The starting design is a 65-residue minibinder, three helices joined by short loops, and its target is a DUF2314 domain-containing protein from Ralstonia. No laboratory measurement enters this note: the structures and the effects on binding are all computational predictions.

Target sequence: MFLFWRKKKAEPPTASPEEPLFVRVHDQDEEMMHAHARASASLDQFVTHLQRPGGHICAAKLRLNDPESSERLGEQRFVNLWLAPIQQDSLGNVFRGQFFEVPKELAQWYRVGQARQFTRDDIVDWFVNDAGLMHGAFTLRVVRERLAESKRAEFDRHTGVVQWADDGAGSHSK

Starting binder sequence: MKITPEEFKAFFRQFFEQMQEFLKKHGPEAREEARRKMREFQRALQKYLEDQGISLKDFQFILPD

In silico complex, binder last:
């Protein structure tokens, strides 16, 4: 079952620290806020992709409690983390996914591979990777545009992207 | 031995990298074969989750075939 991507014994799994590709960021700049708004406004498109037959990978970015910061500061603080793959329950009311990346400072509360149930209200971004054709990913597009051109190829490799779909409607058109 | 959380992250990322390499090498005409490989990955992932006891009532991957 894992044979395709494990046939090349090019590199052992590494425990060495890698910066998470989908970094927890508290950037509240206007561009990122706009990207989150576009994601929220297009959630029906995400659900449509979830409901069609597979061959694509769906992910969701969730707004979650940051318990350490909340306790330290005495007020509720949040972090955004990506989960993949996303499934939807048979009634369509709830979703489930596994934490895809978790920064080391959050590891005691959220763990890679851990399942989490959530609702539409928790979703702040989404993507669908359809065999290299990437739909959604509005905040990832912002991050990518901020990278030096020479670093975008590595970014695309980490998300498996070959082409960024334009059906996300102008995430960077201005 | 079951896949650890660290292996899940690295393994999942390795799949993305290998899939992208495949598509870049073979072009858009290979997209349907890439979708078959993604379905195989999703089936493996479902088995992994079941082996870990991670299951919610009424949840399942939406898989063709």
């Amino acid at each position: 079952m894992f044979l395709f991507w494990r046939k090349k014994k090019a590199e052992p799994p590494t425990a060495s620290p890698e910066e998470p590709l989908f970094v927890r960021v508290h950037d509240q700049d206007e561009e990122m806020m706009h990207a989150h708004a576009r994601a929220s406004a297009s959630l029906d498109q995400f659900v449509t992709h979830l409901q069609r037959p597979g061959g694509h990978i769906c992910a969701a970015k969730l707004r979650l409690n940051d318990p350490e910061s909340s306790e330290r500061l005495g007020e509720q603080r949040f972090v955004n983390l990506w989960l993949a793959p996303i499934q939807q329950d048979s009634l369509g009311n709830v979703f489930r996914g596994q934490f895809f990346e978790v920064p080391k400072e959050l590891a005691q509360w959220y763990r890679v591979g851990q399942a989490r149930q959530f609702t539409r209200d928790d979703i702040v971004d989404w993507f669908v990777n359809d065999a290299g054709l990437m739909h959604g990913a509005f905040t990832l597009r912002v991050v990518r545009e901020r990278l030096a051109e020479s670093k975008r190829a590595e970014f695309d490799r980490h998300t498996g992207v070959v082409q960024w779909a334009d059906d996300g409607a102008g995430s960077h058109s201005k | 031995m079951k896949i650890t959380p660290e292996e899940f992250k690295a393994f999942f990322r390795q799949f993305f990298e290998q899939m992208q390499e495949f598509l870049k090498k073979h072009g858009p005409e290979a997209r349907e074969e890439a979708r078959r490989k993604m379905r195989e990955f999703q089936r493996a992932l479902q088995k992994y989750l079941e082996d870990q006891g991670i299951s919610l009532k009424d949840f399942q991957f939406i898989l063709p075939d």

In the modelled complex, helices 1 and 2 of the binder do most of the work. From helix 1, binder Phe12, Phe15 and Phe16 converge on target Ile57, a nonpolar patch that also includes target Trp5, Ala84 and Phe100. Further along, binder Gln20 hydrogen-bonds through its side chain to the backbone of target Asp156 and Val161, and binder Leu23 rests against target Ala131 and Val162. Helix 2 adds binder Phe41 against target Trp5 and Ile57, binder Arg31 hydrogen-bonded to the backbone of target Asp130 and Ala131, binder Arg35 in a salt bridge with target Asp130, and binder Gln42 hydrogen-bonded to the backbone of target His56. Helix 3 contributes mainly binder Phe59 and Phe61, near target Asp89 and Pro85. Each step below is compared with the running best, which at the outset is this design.

The first step makes the edit Q42N in helix 2. The complex formed by the target and the binder bearing Q42N is likely tighter than with the running best, so the edit is carried forward. Gln42 uses its side chain to hydrogen-bond to the backbone of target His56, and Asn42 keeps that bond. The two residues share the same amide group, and Asn is one carbon shorter. Its shorter side chain may give up less freedom on binding, although the contacts themselves do not explain the gain.

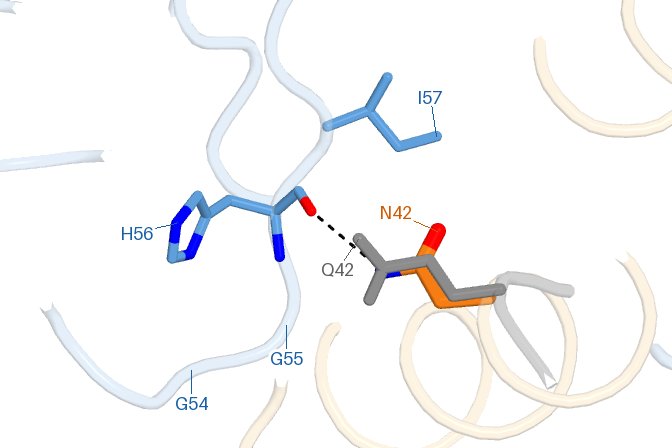
Close-up of Q42N, with the old side chain in gray, the new one in orange and target residues Gly54, Gly55, His56 and Ile57 in blue. Each close-up shows one of several predicted models, with close polar atoms joined by dashes; the text follows the consensus of the predictions, so the two can differ.

The next step makes the edit I54M, in the loop after helix 2. For the binder carrying I54M, the association with the target is predicted to be disfavored relative to the running best, and Ile54 stays. Ile54 only grazes target Gly113 and Ala115, while Met54 lightly touches target Arg96, Gln98 and Gly113. Elsewhere the model gains contacts, including a salt bridge between binder Glu21 and target Lys8, yet these do not rescue the prediction. A longer, more flexible side chain that still finds no firm contact may be a poor exchange here.

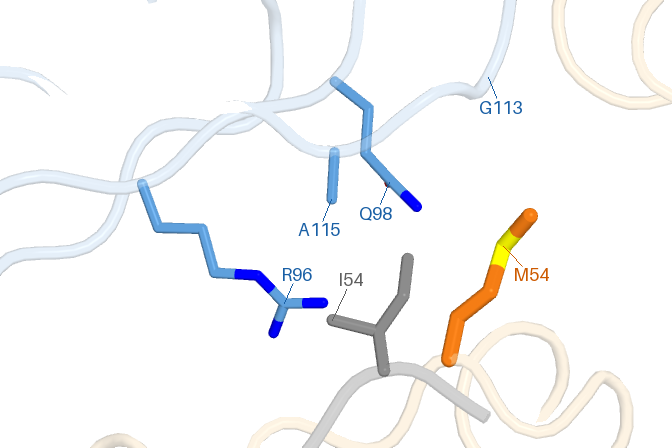
Close-up of I54M, with target residues Arg96, Gln98, Gly113 and Ala115.

Two edits in helix 2 come together in this step, R31V and F41D. The variant carrying the pair may well bind the target far less tightly than the running best, by prediction, and neither edit is kept. In the running best, Arg31 hydrogen-bonds to the backbone of target Ala131 and lies against that residue, while Phe41 packs against target Ile57. With both replaced, the model no longer places the binder reliably. Val cannot form the side-chain hydrogen bond, and Asp puts a charge where an aromatic ring met a nonpolar residue; either change could be responsible, and the pair does not separate them.

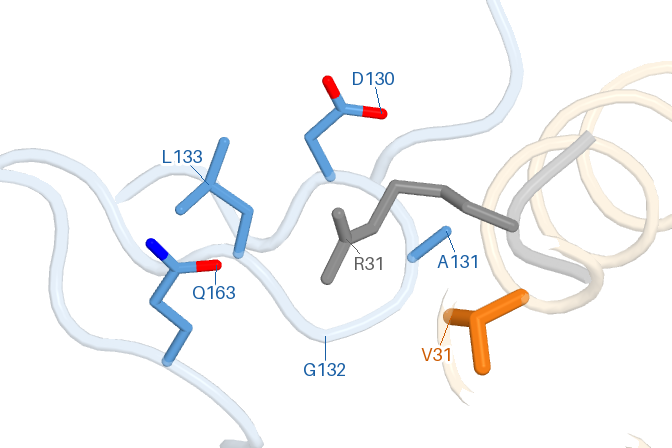
Close-up of R31V, the variant laid onto the earlier design's pose, with target residues Asp130, Ala131, Gly132, Leu133 and Gln163.

The following step makes the edit M38A in helix 2. The complex formed by the target and the binder bearing M38A is likely tighter than with the running best, and Ala38 is carried forward. Met38 spreads over target Gly55, His56, Ile57 and Ala131; Ala38 keeps only Gly55. In return, binder Phe15 packs on target Ile57, binder Phe16 on target Asn129 and binder Leu23 on target Ala131, while binder Gln20 loses target Val162. Removing a bulky side chain may let its neighbors settle closer to the target.

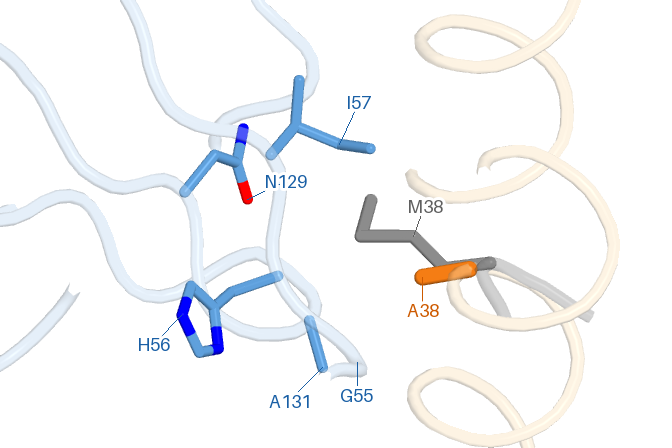
Close-up of M38A, with target residues Gly55, His56, Ile57, Asn129 and Ala131.

This step pairs two edits in helix 1, F15H and L23N. For the binder carrying both, the association with the target is predicted to be strongly disfavored relative to the running best, and both are dropped. Phe15 packs on target Ile57, and Leu23 on target Ala131 and Val162. The variant has no dependable modelled pose, so its new contacts cannot be read. Both edits put polar side chains where nonpolar ones met nonpolar target residues, a likely cause, though the share of each is unknown.

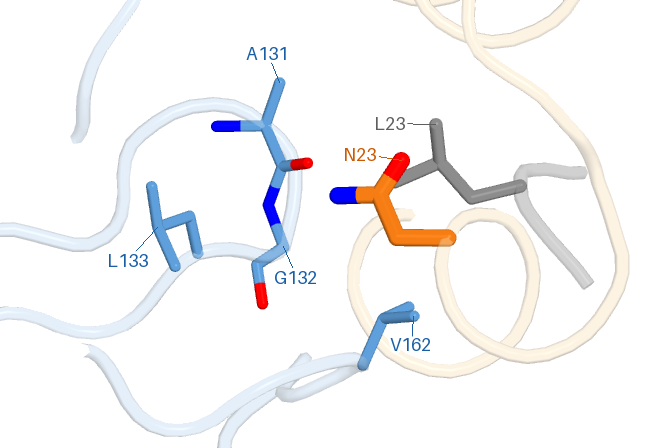
Close-up of L23N, the variant laid onto the earlier design's pose, with target residues Ala131, Gly132, Leu133 and Val162.

Here the edits are M19I in helix 1 and A44Y in helix 2. Taken as a pair, they may well leave the binder holding the target less tightly than the running best, by prediction, and neither is kept. Residue 19 packs on target Ala131 both before and after, and residue 44 has no steady contact with the target in either case. The visible losses lie elsewhere: binder Arg13 gives up its hydrogen bond and packing with target His158, and binder Phe16 leaves target Asn129. These may contribute, but the contacts do not show which edit is to blame.

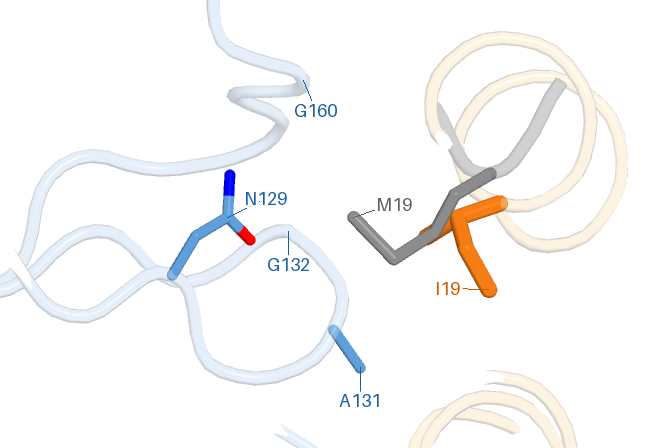
Close-up of M19I, with target residues Asn129, Ala131, Gly132 and Gly160.

The next edit, F15Y, returns to helix 1. The complex formed by the target and the binder bearing F15Y is likely looser than with the running best, so Phe15 remains. Tyr15 still packs on target Ile57, but the pose shifts, and binder Arg13 loses its hydrogen bond to target His158. New contacts from binder Leu56 to target Gln87 and from binder Phe59 to target Phe95 do not offset this. The edit adds only a hydroxyl to the ring, and that polar group may be unwelcome beside nonpolar residues.

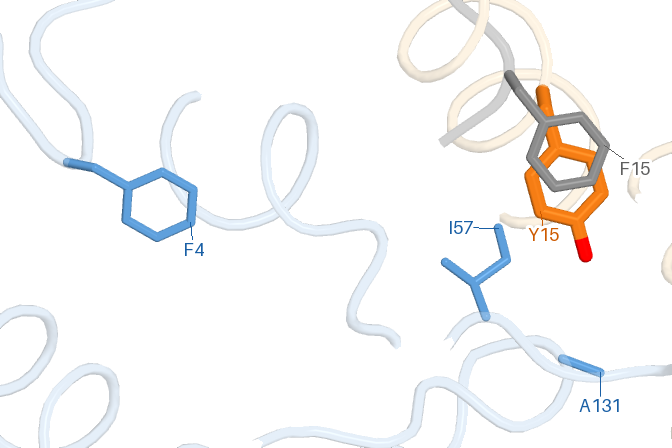
Close-up of F15Y, with target residues Phe4, Ile57 and Ala131.

This step makes the edit Q14N, also in helix 1. For the binder carrying Q14N, the association with the target is predicted to be on par with the running best, and the edit is not carried forward. Gln14 brushes target Lys7 and Asn14 brushes target Leu3, both lightly. Binder Phe16 also loses target Asn129. With so little contact at position 14, swapping one amide side chain for a shorter one probably matters little.

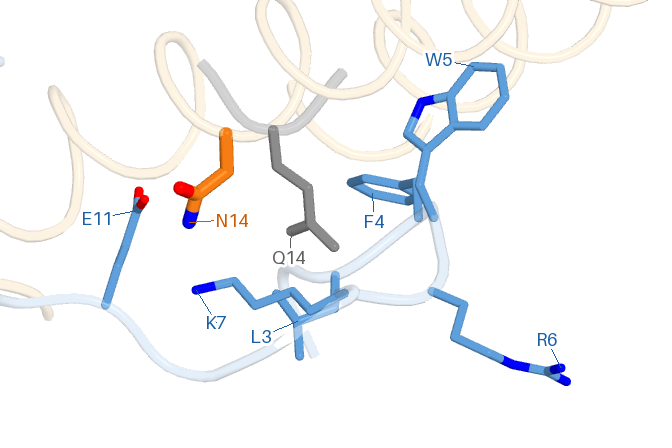
Close-up of Q14N, with target residues Leu3, Phe4, Trp5, Arg6, Lys7 and Glu11.

Position 19 comes up again, now with M19L as the only edit. Taken alone, the M19L variant may well bind the target as tightly as the running best, by prediction, and Met19 stays. Met19 packs on target Ala131, whereas Leu19 lies loosely near target Asn129, Gly132 and Gly160. Binder Phe12 loses target Ile57, and binder Arg13 loses target His158, without a clear predicted cost. Both side chains are nonpolar and similar in size, which may be why the exchange is tolerated.

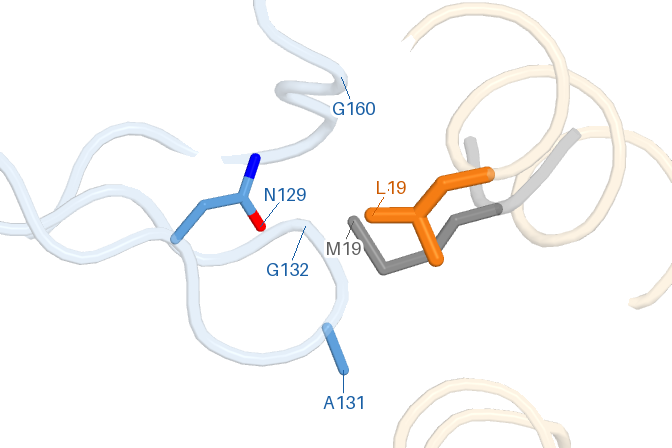
Close-up of M19L, with target residues Asn129, Ala131, Gly132 and Gly160.

Two edits are made together in this step, F12H in helix 1 and I62T in helix 3. The complex formed by the target and this double variant is likely much looser than with the running best, and both edits are dropped. Phe12 packs on target Ile57, Ala84 and Phe100, while Ile62 has no steady target contact. The variant's pose cannot be modelled with confidence. The smaller, more polar His is a plausible culprit, since Phe12 holds the contacts, but I62T is not tested apart from it.

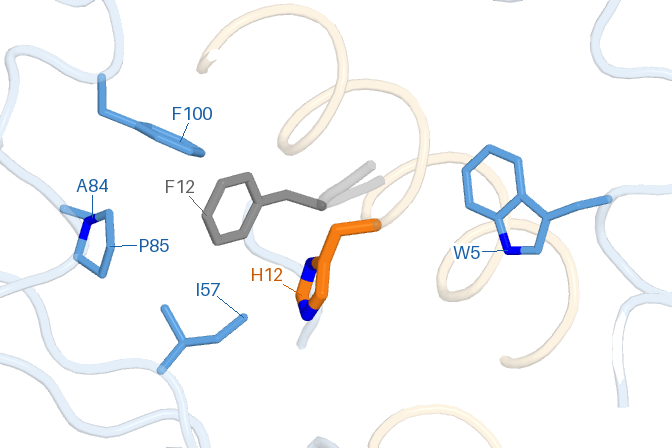
Close-up of F12H, with target residues Trp5, Ile57, Ala84, Pro85 and Phe100.

Another pair follows in helix 1, F16L and E21D. For the binder carrying both, the association with the target is predicted to be favored over the running best, and both are carried forward. Phe16 touches target Ile57, Asn129, His158, Thr159 and Gly160; Leu16 keeps Ile57, Thr159 and Gly160. Glu21 has no steady contact, while Asp21 forms a salt bridge with target Arg157. Binder Glu17 also gains a hydrogen bond to target His158, and binder Phe8 packs on target Pro85. The new pairing of opposite charges may help, but the gain belongs to the two edits jointly.

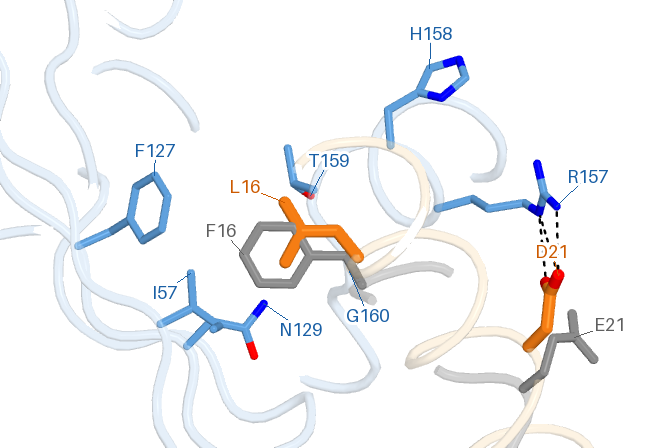
Close-up of F16L and E21D, with target residues Ile57, Phe127, Asn129, Arg157, His158, Thr159 and Gly160.

The next edit is K24E, near the end of helix 1. Taken alone, the K24E variant may well bind the target as tightly as the running best, by prediction, and Lys24 is retained. Lys24 lightly touches target Val162, and Glu24 packs on it more firmly. Binder Gln20 also gains packing on target Asp156, Val161 and Val162. Because Val162 is uncharged, reversing the charge beside it may count for little.

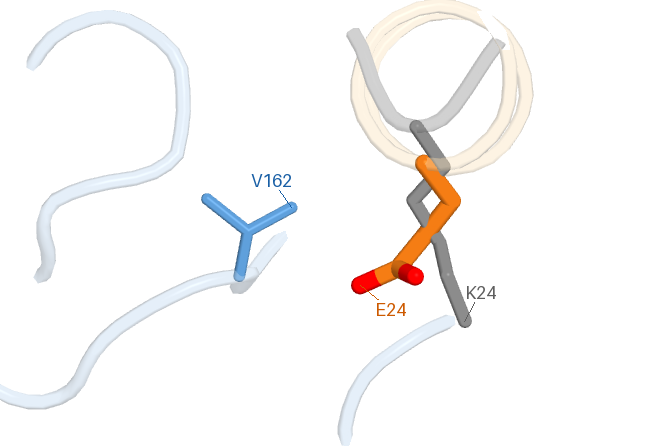
Close-up of K24E, with target residue Val162.

This step makes the edit R13K in helix 1. The complex formed by the target and the binder bearing R13K is likely no different from the running best, and Arg13 stays for now. Arg13 lightly touches target Pro17 and His158, and Lys13 packs on His158. Both side chains are long and positively charged, which fits the even outcome.

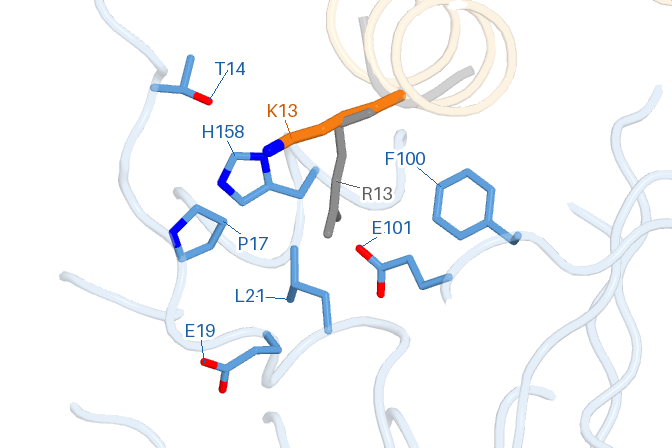
Close-up of R13K, with target residues Thr14, Pro17, Glu19, Leu21, Phe100, Glu101 and His158.

Two edits in helix 3 come next, L56R and I62S. For the binder carrying both, the association with the target is predicted to be on par with the running best, and neither is kept. Leu56 lightly touches target Gln87 and Arg96, and Arg56 only Gln87; Ile62 grazes target Leu50 and Gln88, and Ser62 only Gln88. Contacts this slight probably leave little to lose, though opposing effects could be hidden in the pair.

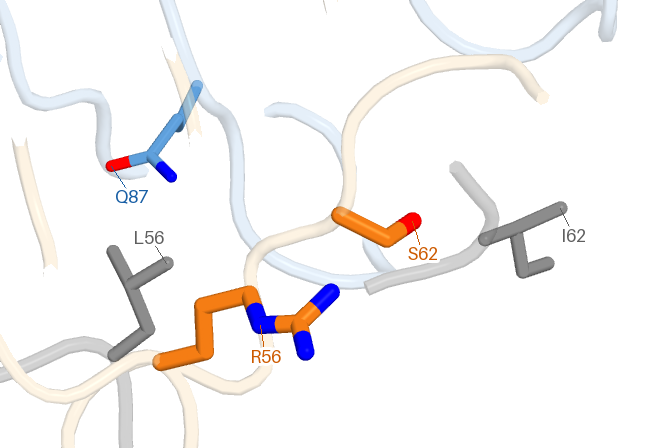
Close-up of I62S and L56R, the old binder laid onto the new pose, with target residue Gln87.

R13K returns in this step, now together with Q20H, both in helix 1. The variant with the two edits may well bind the target more tightly than the running best, by prediction, and both are carried forward. Lys13 now packs on target Phe100 and forms a salt bridge with target Glu101. Gln20 packs on target Arg157 and Gly160 and hydrogen-bonds to the backbone of target Val161; His20 gives up that bond and packs on target Asp156, Arg157 and Gly160. Since R13K by itself makes no clear difference, the gain probably depends on Q20H, alone or in combination with Lys13.

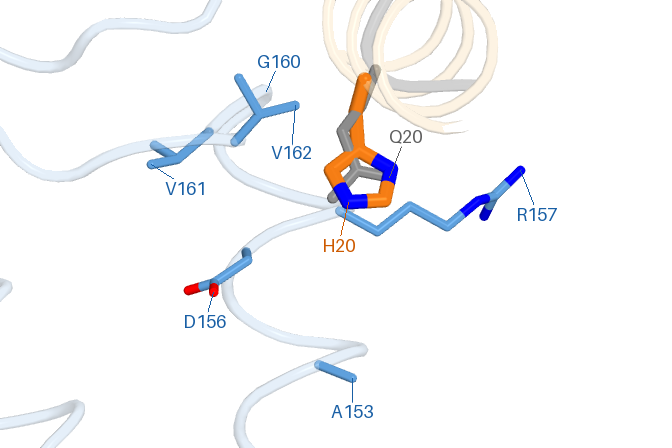
Close-up of Q20H, with target residues Ala153, Asp156, Arg157, Gly160, Val161 and Val162.

The last step pairs F12W in helix 1 with N42Y in helix 2. The complex formed by the target and the binder bearing both edits is likely much looser than with the running best, and neither is kept. Phe12 packs on target Ile57, Ala84 and Phe100, but Trp12 keeps only Phe100. Tyr42 packs on target Gly55, His56 and Ile57 but loses the hydrogen bond to the His56 backbone. The pose shifts, and binder Phe8 loses target Ala84 and Pro85. Two larger side chains may not fit the existing interface, though the pair does not show which one does the harm.

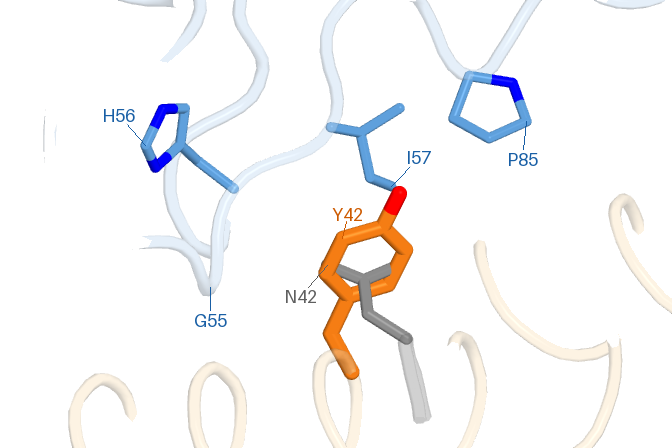
Close-up of N42Y, the old binder laid onto the new pose, with target residues Gly55, His56, Ile57 and Pro85.

The overall best is therefore the design that combines Q42N, M38A, F16L, E21D, R13K and Q20H, and its binding is predicted to be far better than that of the starting design.

Final binder sequence: MKITPEEFKAFFKQFLEQMHDFLKKHGPEAREEARRKAREFNRALQKYLEDQGISLKDFQFILPD

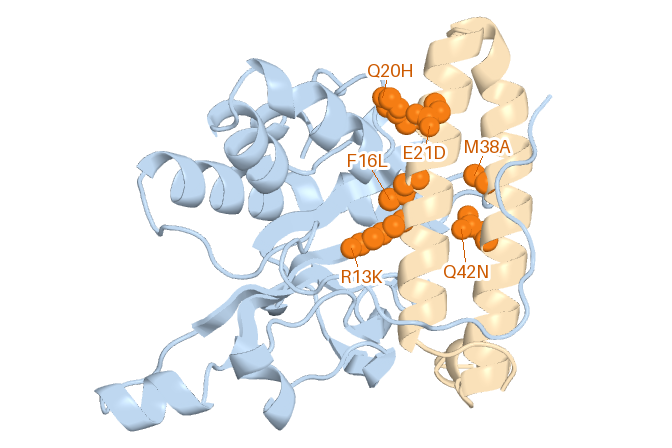
The whole final complex, with the target in pale blue, the binder in pale orange and the side chains that differ from the start as orange spheres.

What this target wants from a binder, as far as the predictions go, is a nonpolar core with polar contacts around it. The core lies around target Ile57, where the predictions favor Phe at binder position 15 over Tyr, and Phe at position 12 over the His and Trp variants, each of which was tried with a second edit. Leu at position 16 is part of a favorable pair. Leu23 and Phe41 also appear best left nonpolar, though their polar replacements were tested only in pairs. At position 38 small is better: Ala is favored over Met despite touching less of the target.

Around the core, position 42 favors a short amide that reaches the backbone of target His56, and Arg31 probably matters for its hydrogen bond to the backbone of target Ala131. Acidic side chains at positions 17 and 21 suit target Arg157, and Lys13 can pair with target Glu101, but the benefit of Asp21 and Lys13 is not isolated. His20 is promising with the same reservation. Positions 14 and 24 tolerate the changes tried, and position 19 accepts Leu as readily as Met. The predictions advise against putting polar or charged groups into the nonpolar core, adding bulk at positions 12 and 42 together, or judging an edit by its number of contacts alone.